# Fitting a nanobody to a phosphohydrolase surface

How can one binder satisfy both greasy and charged groups on the same patch of protein? That was the problem posed by this site on a phosphohydrolase from Micrococcales, where loops and helices presented nonpolar side chains, acidic side chains and exposed backbone close together. Nonpolar groups favor being covered, while polar groups pay for burial unless they find a partner.

Every structure and binding outcome described here came from computation, not measurement.

Target sequence: MTGIDLTTWARGPMDELSVEGRIDQVARAQAVAVVAHEGQIDKLGVAYIGHPAAVAARFDPKEQTLEHCAAWLHDVIEDTSVDANLLARAGIHDDVIEVVKLLTRGPDDGDDYYRRIAAHPAARAVKLSDIRHNTDPDRTHLLDAESRERLAAKYRHALHLLGN

Starting nanobody: QVQLQESGGGLVQAGGSLRLSCAASGRTSGILAMGWFRQAPGKEREFVAAVNWNGPDTYNADSVKGRFTISRDNAKNTVSLQMNSLKPEDTAVYYCAALVWLPATGRRKRYWGQGTQVTVSS

This is the structural model for those sequences.
Amino acid sequence: MTGIDLTTWARGPMDELSVEGRIDQVARAQAVAVVAHEGQIDKLGVAYIGHPAAVAARFDPKEQTLEHCAAWLHDVIEDTSVDANLLARAGIHDDVIEVVKLLTRGPDDGDDYYRRIAAHPAARAVKLSDIRHNTDPDRTHLLDAESRERLAAKYRHALHLLGN
Amino acid sequence: QVQLQESGGGLVQAGGSLRLSCAASGRTSGILAMGWFRQAPGKEREFVAAVNWNGPDTYNADSVKGRFTISRDNAKNTVSLQMNSLKPEDTAVYYCAALVWLPATGRRKRYWGQGTQVTVSS
Repeated sequence: MTGIDLTTWARGPMDELSVEGRIDQVARAQAVAVVAHEGQIDKLGVAYIGHPAAVAARFDPKEQTLEHCAAWLHDVIEDTSVDANLLARAGIHDDVIEVVKLLTRGPDDGDDYYRRIAAHPAARAVKLSDIRHNTDPDRTHLLDAESRERLAAKYRHALHLLGN
Repeated sequence: QVQLQESGGGLVQAGGSLRLSCAASGRTSGILAMGWFRQAPGKEREFVAAVNWNGPDTYNADSVKGRFTISRDNAKNTVSLQMNSLKPEDTAVYYCAALVWLPATGRRKRYWGQGTQVTVSS
């Protein structure tokens, strides 16, 4: 692991947040995700925000605040103009931003993307929820058999690298 | 799981120097940073200085810049705070803290020592 930003260390880790602080983080993550993804649609022509919402729904917002917030935001850096600096200015906790950055694929990323995620349990949990939503039979049954098989093979490899 | 033990506190005259040390023991492999906070009577605990465990960066609160120097010894799992040009307003209980990454939970946890008293008399 590389060094951390010491100017933020003094505020403490996310688990030290009060209930009020956790509510604040959830509200901020949702608001950022909604604004950042406005106007985007998925392959079925439905508002894209439904995907982050579904991924986040597997995590209790009070007991798993880190995972919940990171799930809402997991595609924001990858798919919108919002970067990590804007997330910080929007008041998103640094622990959440770190997970979102791990979940953001770079242009030359291969299997190392999944290996980095596997090494971070919160990022791994969010990526597994992401894969579960992307492979939900209620959504994939609309694909032809060849497309379903390609998708299944792709995520089988990803799941192996995540240690599932 | 990480225990922190401070040493080096005491009474010193204004303008003097002290060196604080903190030794980390237990499950120390996940340490990301160590540092010092202080708490004067009737005040909130405040940040003093920190050092990255896996890189060269240090950071000091404005109130101690130029006077306090933080250093680390990874082989001994220790962090030290050299305090020069001490002022009566530096009087406080000084707490060592370590920020530790816990791989089993994906969480960062901050551990605290029990504190060491520094008293600067005028």

Residues are numbered sequentially along each chain, without an antibody numbering scheme. At the start, the nanobody's framework residues Phe37 and Phe47 lay against the target's Trp9 and Ala10. CDR1 and CDR2 met the target's N-terminal stretch, and three CDR3 arginines, at 107, 108 and 110, paired with its carboxylates. Each candidate was made from the best design so far and compared with it.

## R110K

R110K sharply reduced predicted binding. In CDR3, Arg110 had rested on the target's Trp9, Pro13 and Glu16, formed a salt bridge with Glu16 and hydrogen-bonded to the backbone of Ala10. The lysine candidate could not be placed reliably. Lysine kept the charge, so the flat guanidinium group, with its several hydrogen-bond donors, probably mattered too.

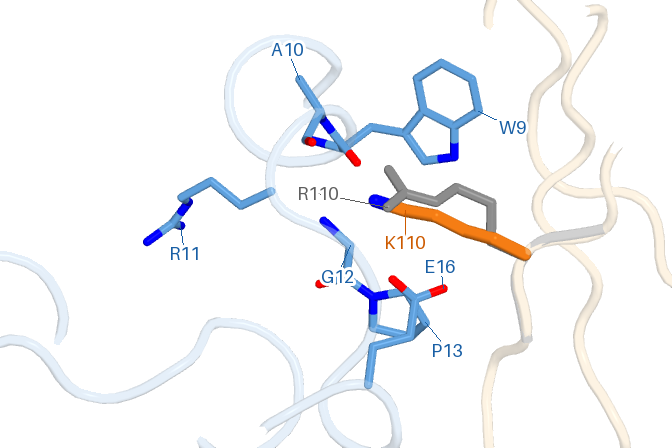
R110K overlaid on the earlier pose near target Trp9, Ala10, Pro13 and Glu16, with the old side chain gray, the new one orange and target residues blue. Each close-up shows one of several predicted models, with close polar atoms joined by dashes; the description keeps to bonds found in a majority of the models.

## G106N

Predicted binding was also greatly reduced by G106N. Gly106 in CDR3 had only grazed the target's Leu66, His120, Pro121 and Ala122, and no dependable pose emerged with asparagine. In this loop as it stood, there may have been little room for a side chain.

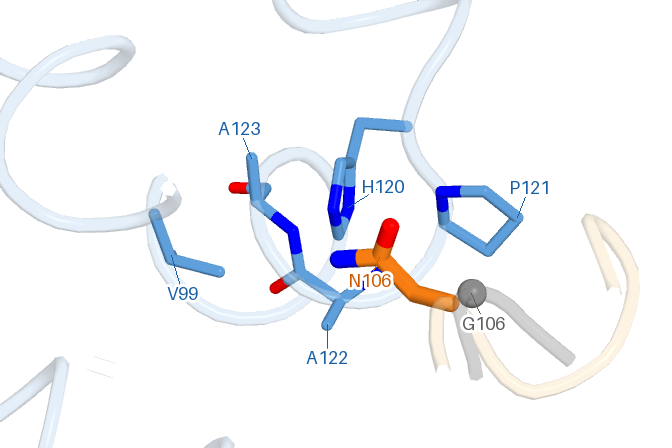
G106N overlaid on the earlier pose beside target His120, Pro121 and Ala122.

## A97Q

With A97Q, predicted binding was again much reduced. Ala97, at the base of CDR3, had sat against the target's Trp9, and the glutamine candidate had no convincing placement. A longer, polar side chain plausibly crowded the space that received the indole ring.

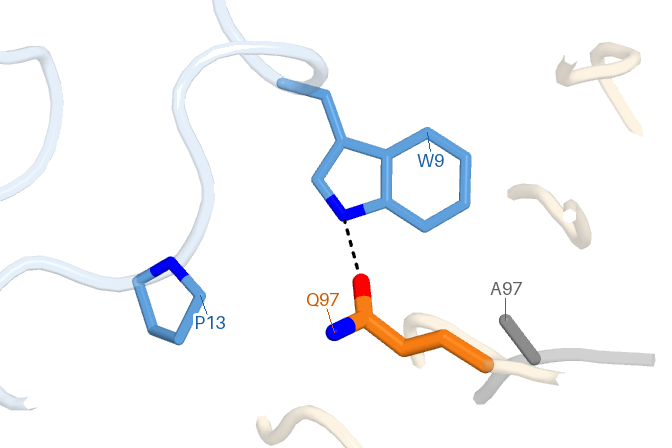
A97Q with target Trp9 and Pro13.

## T105S

T105S left predicted binding essentially unchanged. Threonine and serine at this CDR3 position both just brushed the target's Pro121, suggesting that the missing methyl group had contributed little. The starting nanobody remained the best design so far.

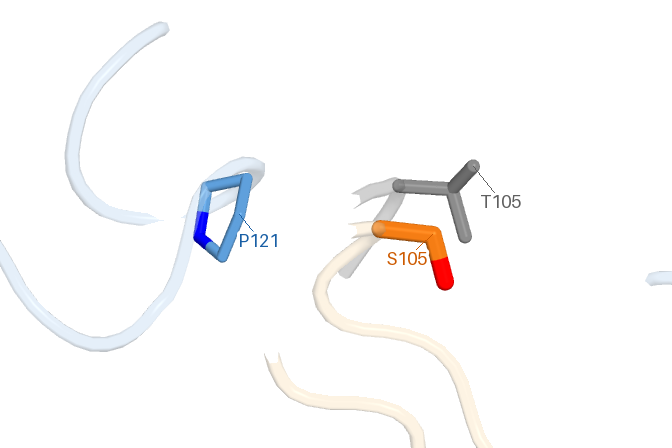
T105S next to target Pro121.

## Y59E/L99D

The pair Y59E/L99D improved predicted binding. In CDR2, Glu59 lay against the target's Leu6 and Thr7, as tyrosine had. In CDR3, Leu99 had touched the target's Trp9 and Pro13; aspartate gave up the proline but stayed against Trp9 and hydrogen-bonded to it. A carboxylate is a natural acceptor for an indole NH, which could explain the gain, although neither substitution was tested alone.

The surrounding contacts shifted too. The binder's Ala33 gained contact with Trp9 as Ala97 lost it, and Arg108 reached the target's Pro13. Arg110 lost its bond to the target's Ala10 and its packing on Glu16, but bonded to Glu16 through its own backbone. Both substitutions were carried forward.

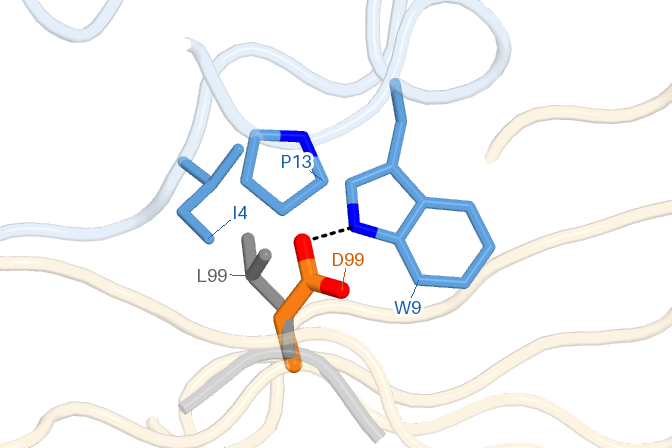
L99D among target Ile4, Trp9 and Pro13.

## N52Y

Predicted binding improved with N52Y. Asn52 in CDR2 had touched the target's Gly3 and Leu6 and made a hydrogen bond to the backbone of Ile4. Tyrosine bonded to the backbone of both Ile4 and Leu6 and packed against both residues. A ring tipped with a hydroxyl seemed well suited to a stretch offering nonpolar side chains beside open peptide groups.

Elsewhere, the binder's Ala97 regained the target's Trp9, Arg108 reached Ile4, and Leu32 lost Met1. This candidate became the best design so far.

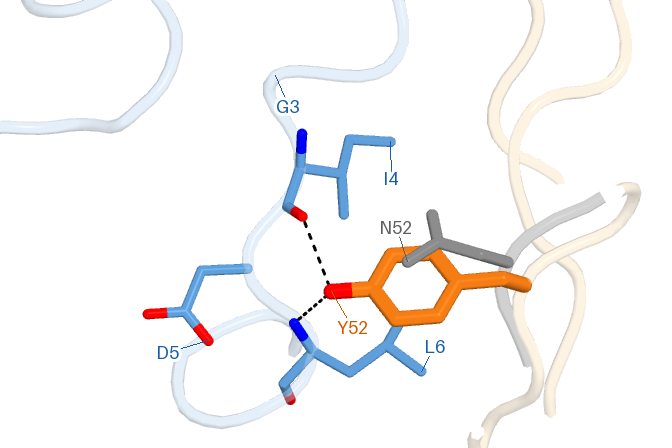
N52Y along target Gly3, Ile4, Asp5 and Leu6.

## G106R

Here G106R reduced predicted binding severely. The binder's glycine had made only glancing contact with the target's His120 and Pro121, and the arginine candidate yielded no trustworthy pose. Crowding was one possible reason, since the binder's bulky Trp101 already lay against His120.

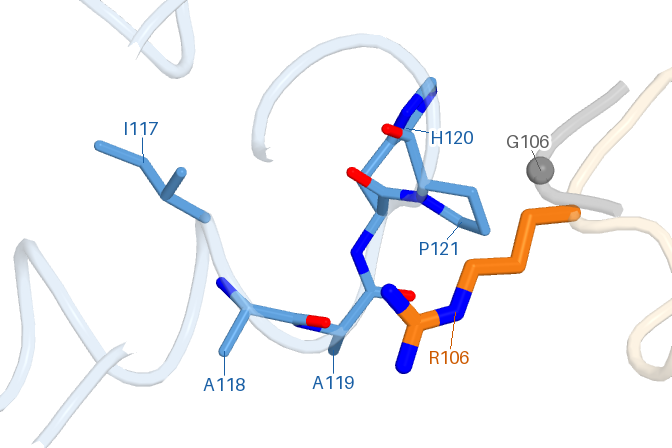
G106R overlaid on the earlier pose near target Ala119, His120 and Pro121.

## G106E/R110Q

A large reduction in predicted binding followed G106E/R110Q. The candidate could not be positioned with confidence. It put an acid where the binder's glycine had skimmed the target's His120 and Pro121, and a shorter, neutral amide where arginine had engaged Trp9, Pro13 and Glu16. Either substitution, or both, could have been responsible.

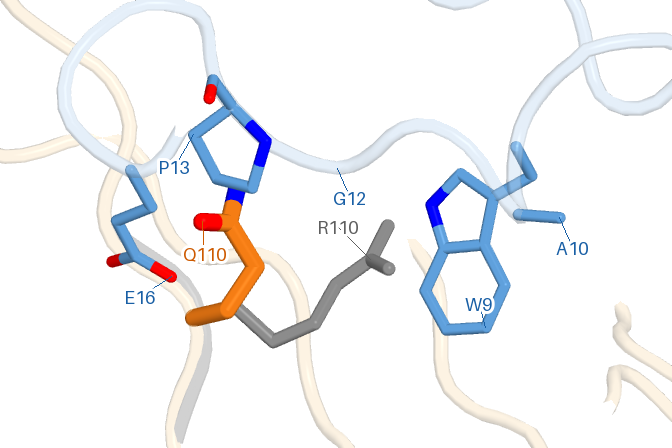
R110Q overlaid on the earlier pose near target Trp9, Pro13 and Glu16.

## R108K

R108K strongly reduced predicted binding. Arg108 in CDR3 had touched the target's Ile4 and Pro13 and formed a salt bridge with Asp95. Lysine kept Pro13 and Asp95 and even added a salt bridge to the target's Glu98, while the binder's Asp99 gained contact with Pro13.

But lysine no longer reached the target's Ile4. The binder's Leu32 lost that residue too, and Tyr52 lost both backbone hydrogen bonds. Arginine may therefore have helped hold the target's N-terminal stretch in place, a role that an extra charge pair did not replace.

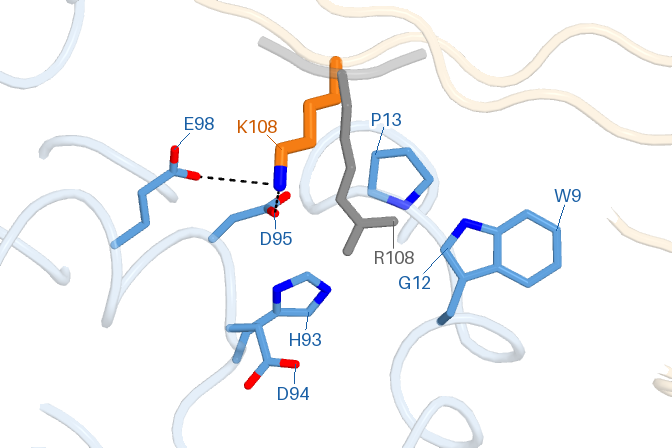
R108K with target Pro13, Asp94, Asp95 and Glu98.

## L32I

Predicted binding was reduced by L32I. Both isomers at this CDR1 position touched the target's Ile4. The binder's Asp99 lost its own contact with Ile4, while Arg108 gained a hydrogen bond to the backbone of the target's Gly12. Branching nearer the backbone may have disturbed the fit, but these contacts offered no clear explanation.

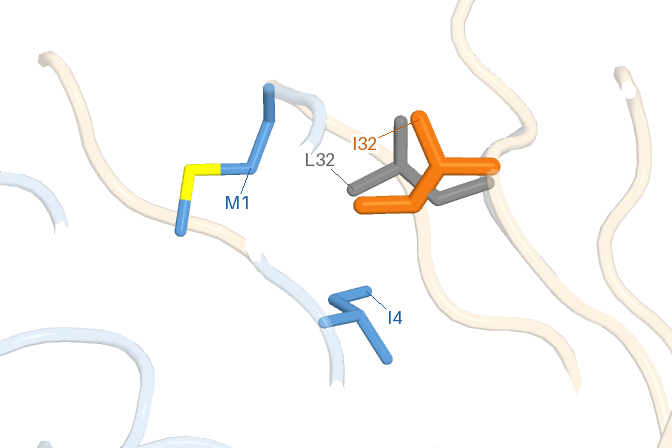
L32I beside target Met1 and Ile4.

## G106L

G106L left predicted binding greatly reduced. Leucine made fuller contact than the binder's glycine had, lying against the target's Ala119, His120 and Pro121. At the same time, the binder's Trp101 lost its contact with His120. This suggested that the two side chains were competing for the same corner of the target.

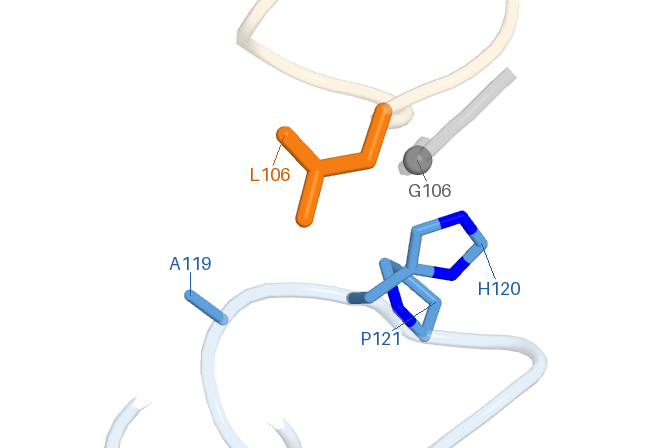
G106L against target Ala119, His120 and Pro121.

## R110K

In the design now carrying Tyr52, Glu59 and Asp99, R110K again reduced predicted binding steeply. The binder's Arg110 had hydrogen-bonded to the backbone of the target's Trp9, packed against Trp9 and Pro13, and bonded to Glu16 through its own backbone. Lysine once more gave no reliable pose, strengthening the inference that this position needed more than positive charge.

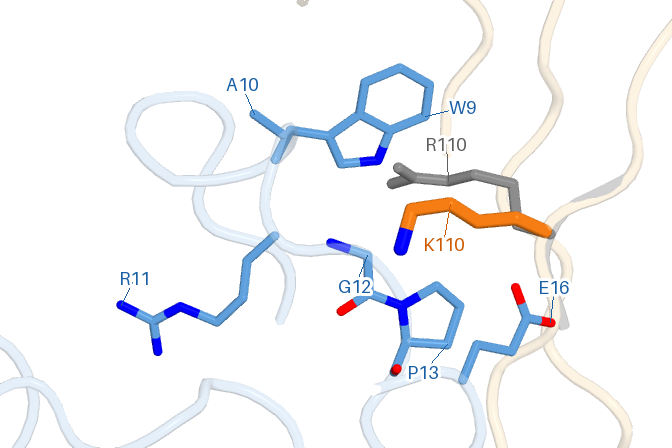
R110K overlaid on the earlier pose near target Trp9, Gly12, Pro13 and Glu16.

## V51L/D99E

For V51L/D99E, predicted binding was much reduced. Val51 in CDR2 had scarcely met the target's Leu6, whereas the binder's Asp99 had touched Ile4 and Trp9 and hydrogen-bonded to the latter. The candidate's placement was uncertain. An extra methylene could have pushed the carboxylate out of position, though the larger leucine could also have disturbed CDR2.

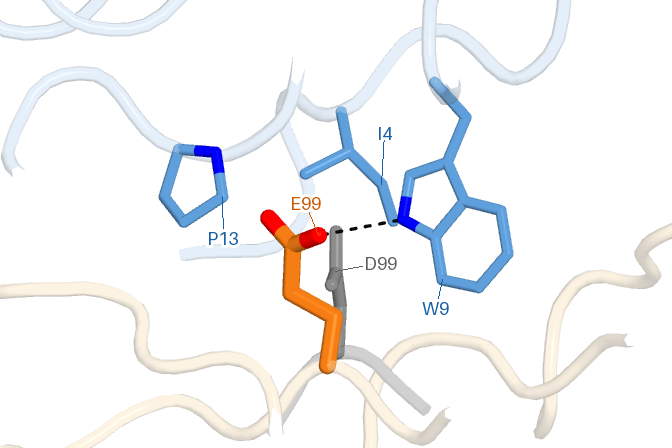
D99E with target Ile4, Trp9 and Pro13.

## G35D

G35D caused a large reduction in predicted binding. Gly35, at the end of CDR1, had lightly touched the target's Trp9, and aspartate produced no credible pose. It probably forced both bulk and a poorly solvated charge into the space beside the ring.

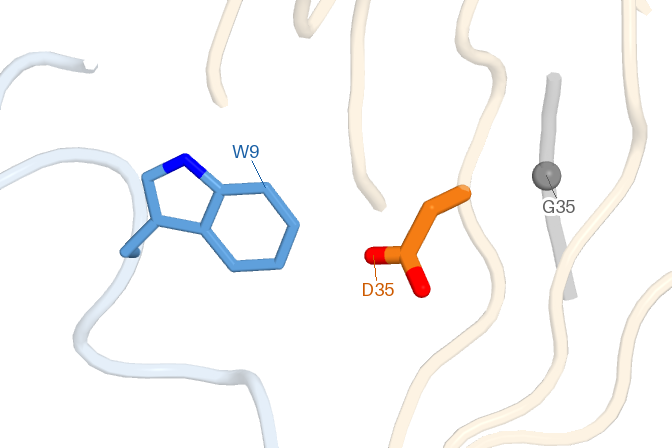
G35D beside target Trp9.

## W101R

With W101R, predicted binding improved. Trp101 in CDR3 had lain against the target's Met1 and His120. Arginine gave up those contacts for a hydrogen bond to the backbone of the target's Thr2 and a salt bridge with Glu98, and the binder's Leu32 also came to touch Thr2. The long cationic side chain apparently served well by linking the target's N-terminus to an acidic helix. It was carried into the best design so far.

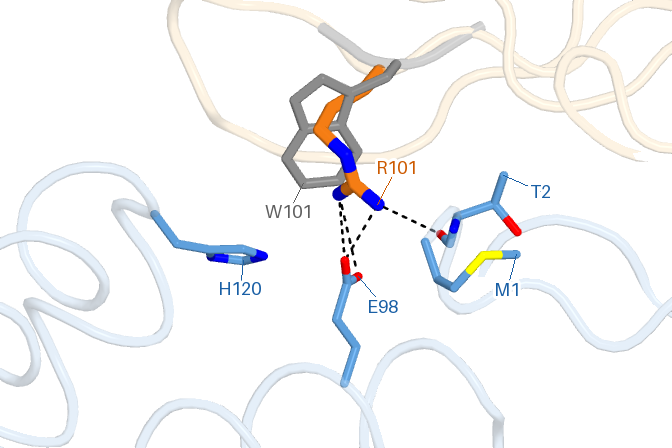
W101R among target Met1, Thr2, Glu98 and His120.

## D57E

Predicted binding was effectively unchanged by D57E. Either acid at this CDR2 position made only marginal contact with the target's Leu6, so the added length probably had little to act on. Asp57 was retained.

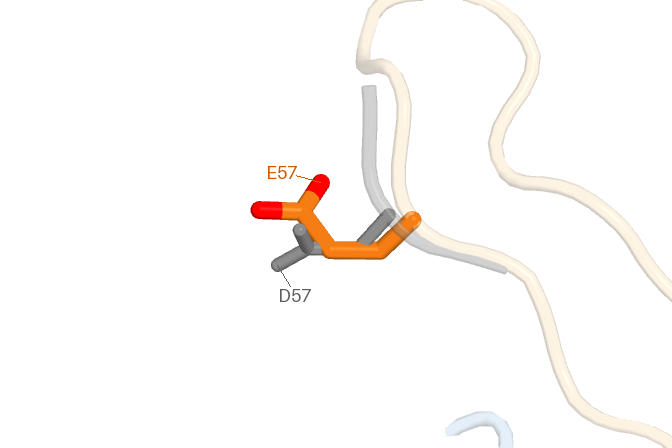
D57E, with no target residue near enough to be drawn.

## L32A/D99Q

Together, L32A/D99Q reduced predicted binding drastically. The binder's Leu32 had covered the target's Thr2 and Ile4, while Asp99 had touched Ile4 and hydrogen-bonded to Trp9. No reliable pose remained. Alanine removed nonpolar surface, and glutamine replaced a short acid with a longer amide; their separate effects could not be distinguished.

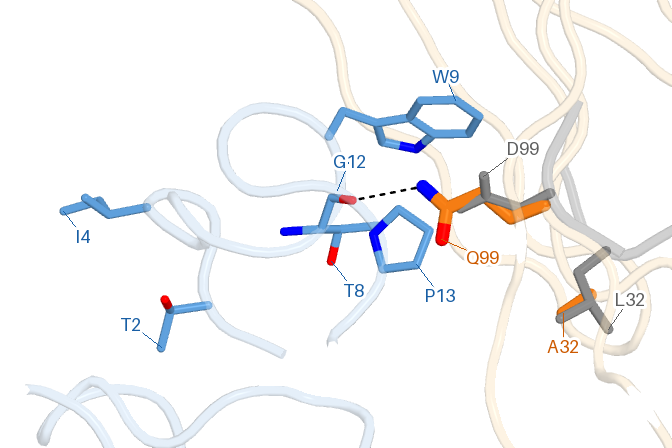
D99Q and L32A near target Thr2, Ile4, Trp9 and Pro13.

## G106R

Made in the design carrying Arg101, G106R improved predicted binding. Where the binder's glycine had grazed the target's His120 and Pro121, arginine packed against His120, while Asp99 lost its contact with the target's Ile4.

This same substitution had been strongly unfavorable earlier, and the two parent designs differed only by W101R. Removing tryptophan from beside His120 had plausibly freed room for a side chain at 106. That reading also fitted the asparagine, glutamate and leucine candidates, all made with Trp101 present. Arg106 was kept.

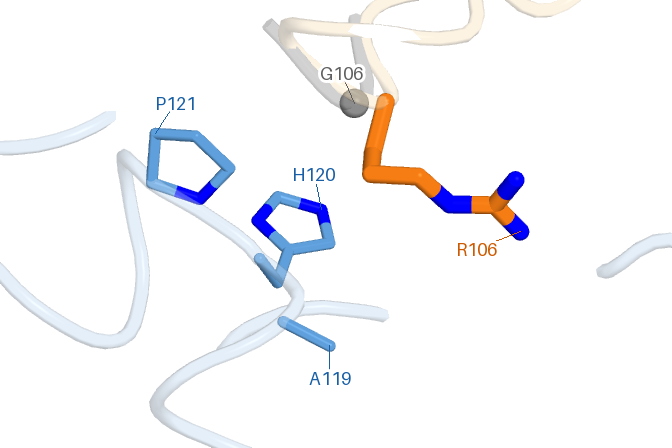
G106R with target Ala119, His120 and Pro121.

## N52Y/Y59E/L99D/W101R/G106R

The best design overall combined these five substitutions. Its predicted binding was greatly improved over the start, and its interface was modelled with confidence.

Final nanobody: QVQLQESGGGLVQAGGSLRLSCAASGRTSGILAMGWFRQAPGKEREFVAAVYWNGPDTENADSVKGRFTISRDNAKNTVSLQMNSLKPEDTAVYYCAADVRLPATRRRKRYWGQGTQVTVSS

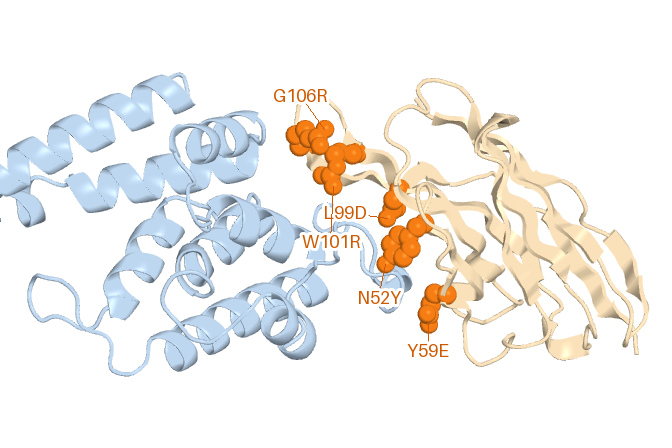
The whole final complex, with the target pale blue, the binder pale orange and side chains that differ from the start as orange spheres.

What, then, did this target want? The predictions favored a close fit around its Trp9, with the binder's Phe37 and Phe47 as aromatic walls and small residues at 33, 35, 50 and 97. Larger polar side chains at 35 and 97 were best avoided. A short hydrogen-bond acceptor, Asp99, was favored along with Glu59, though only as a pair.

Along the target's N-terminal stretch, the predictions favored Leu32 against Ile4 and Tyr52 for combined packing and backbone bonding. Across its acidic surface they favored arginines: Arg101 with Glu98, Arg108 with Asp94 and Asp95, and Arg110 beside Trp9, Pro13 and Glu16. The binder's Arg107 paired with Asp15 and Glu67 but was never varied. Lysine was a poor substitute at both 108 and 110, whereas the peripheral binder positions 57 and 105 tolerated conservative changes.

Near the target's His120, the predictions favored choosing binder positions 101 and 106 together: keep glycine at 106 while 101 is tryptophan, or, better, place arginine at both.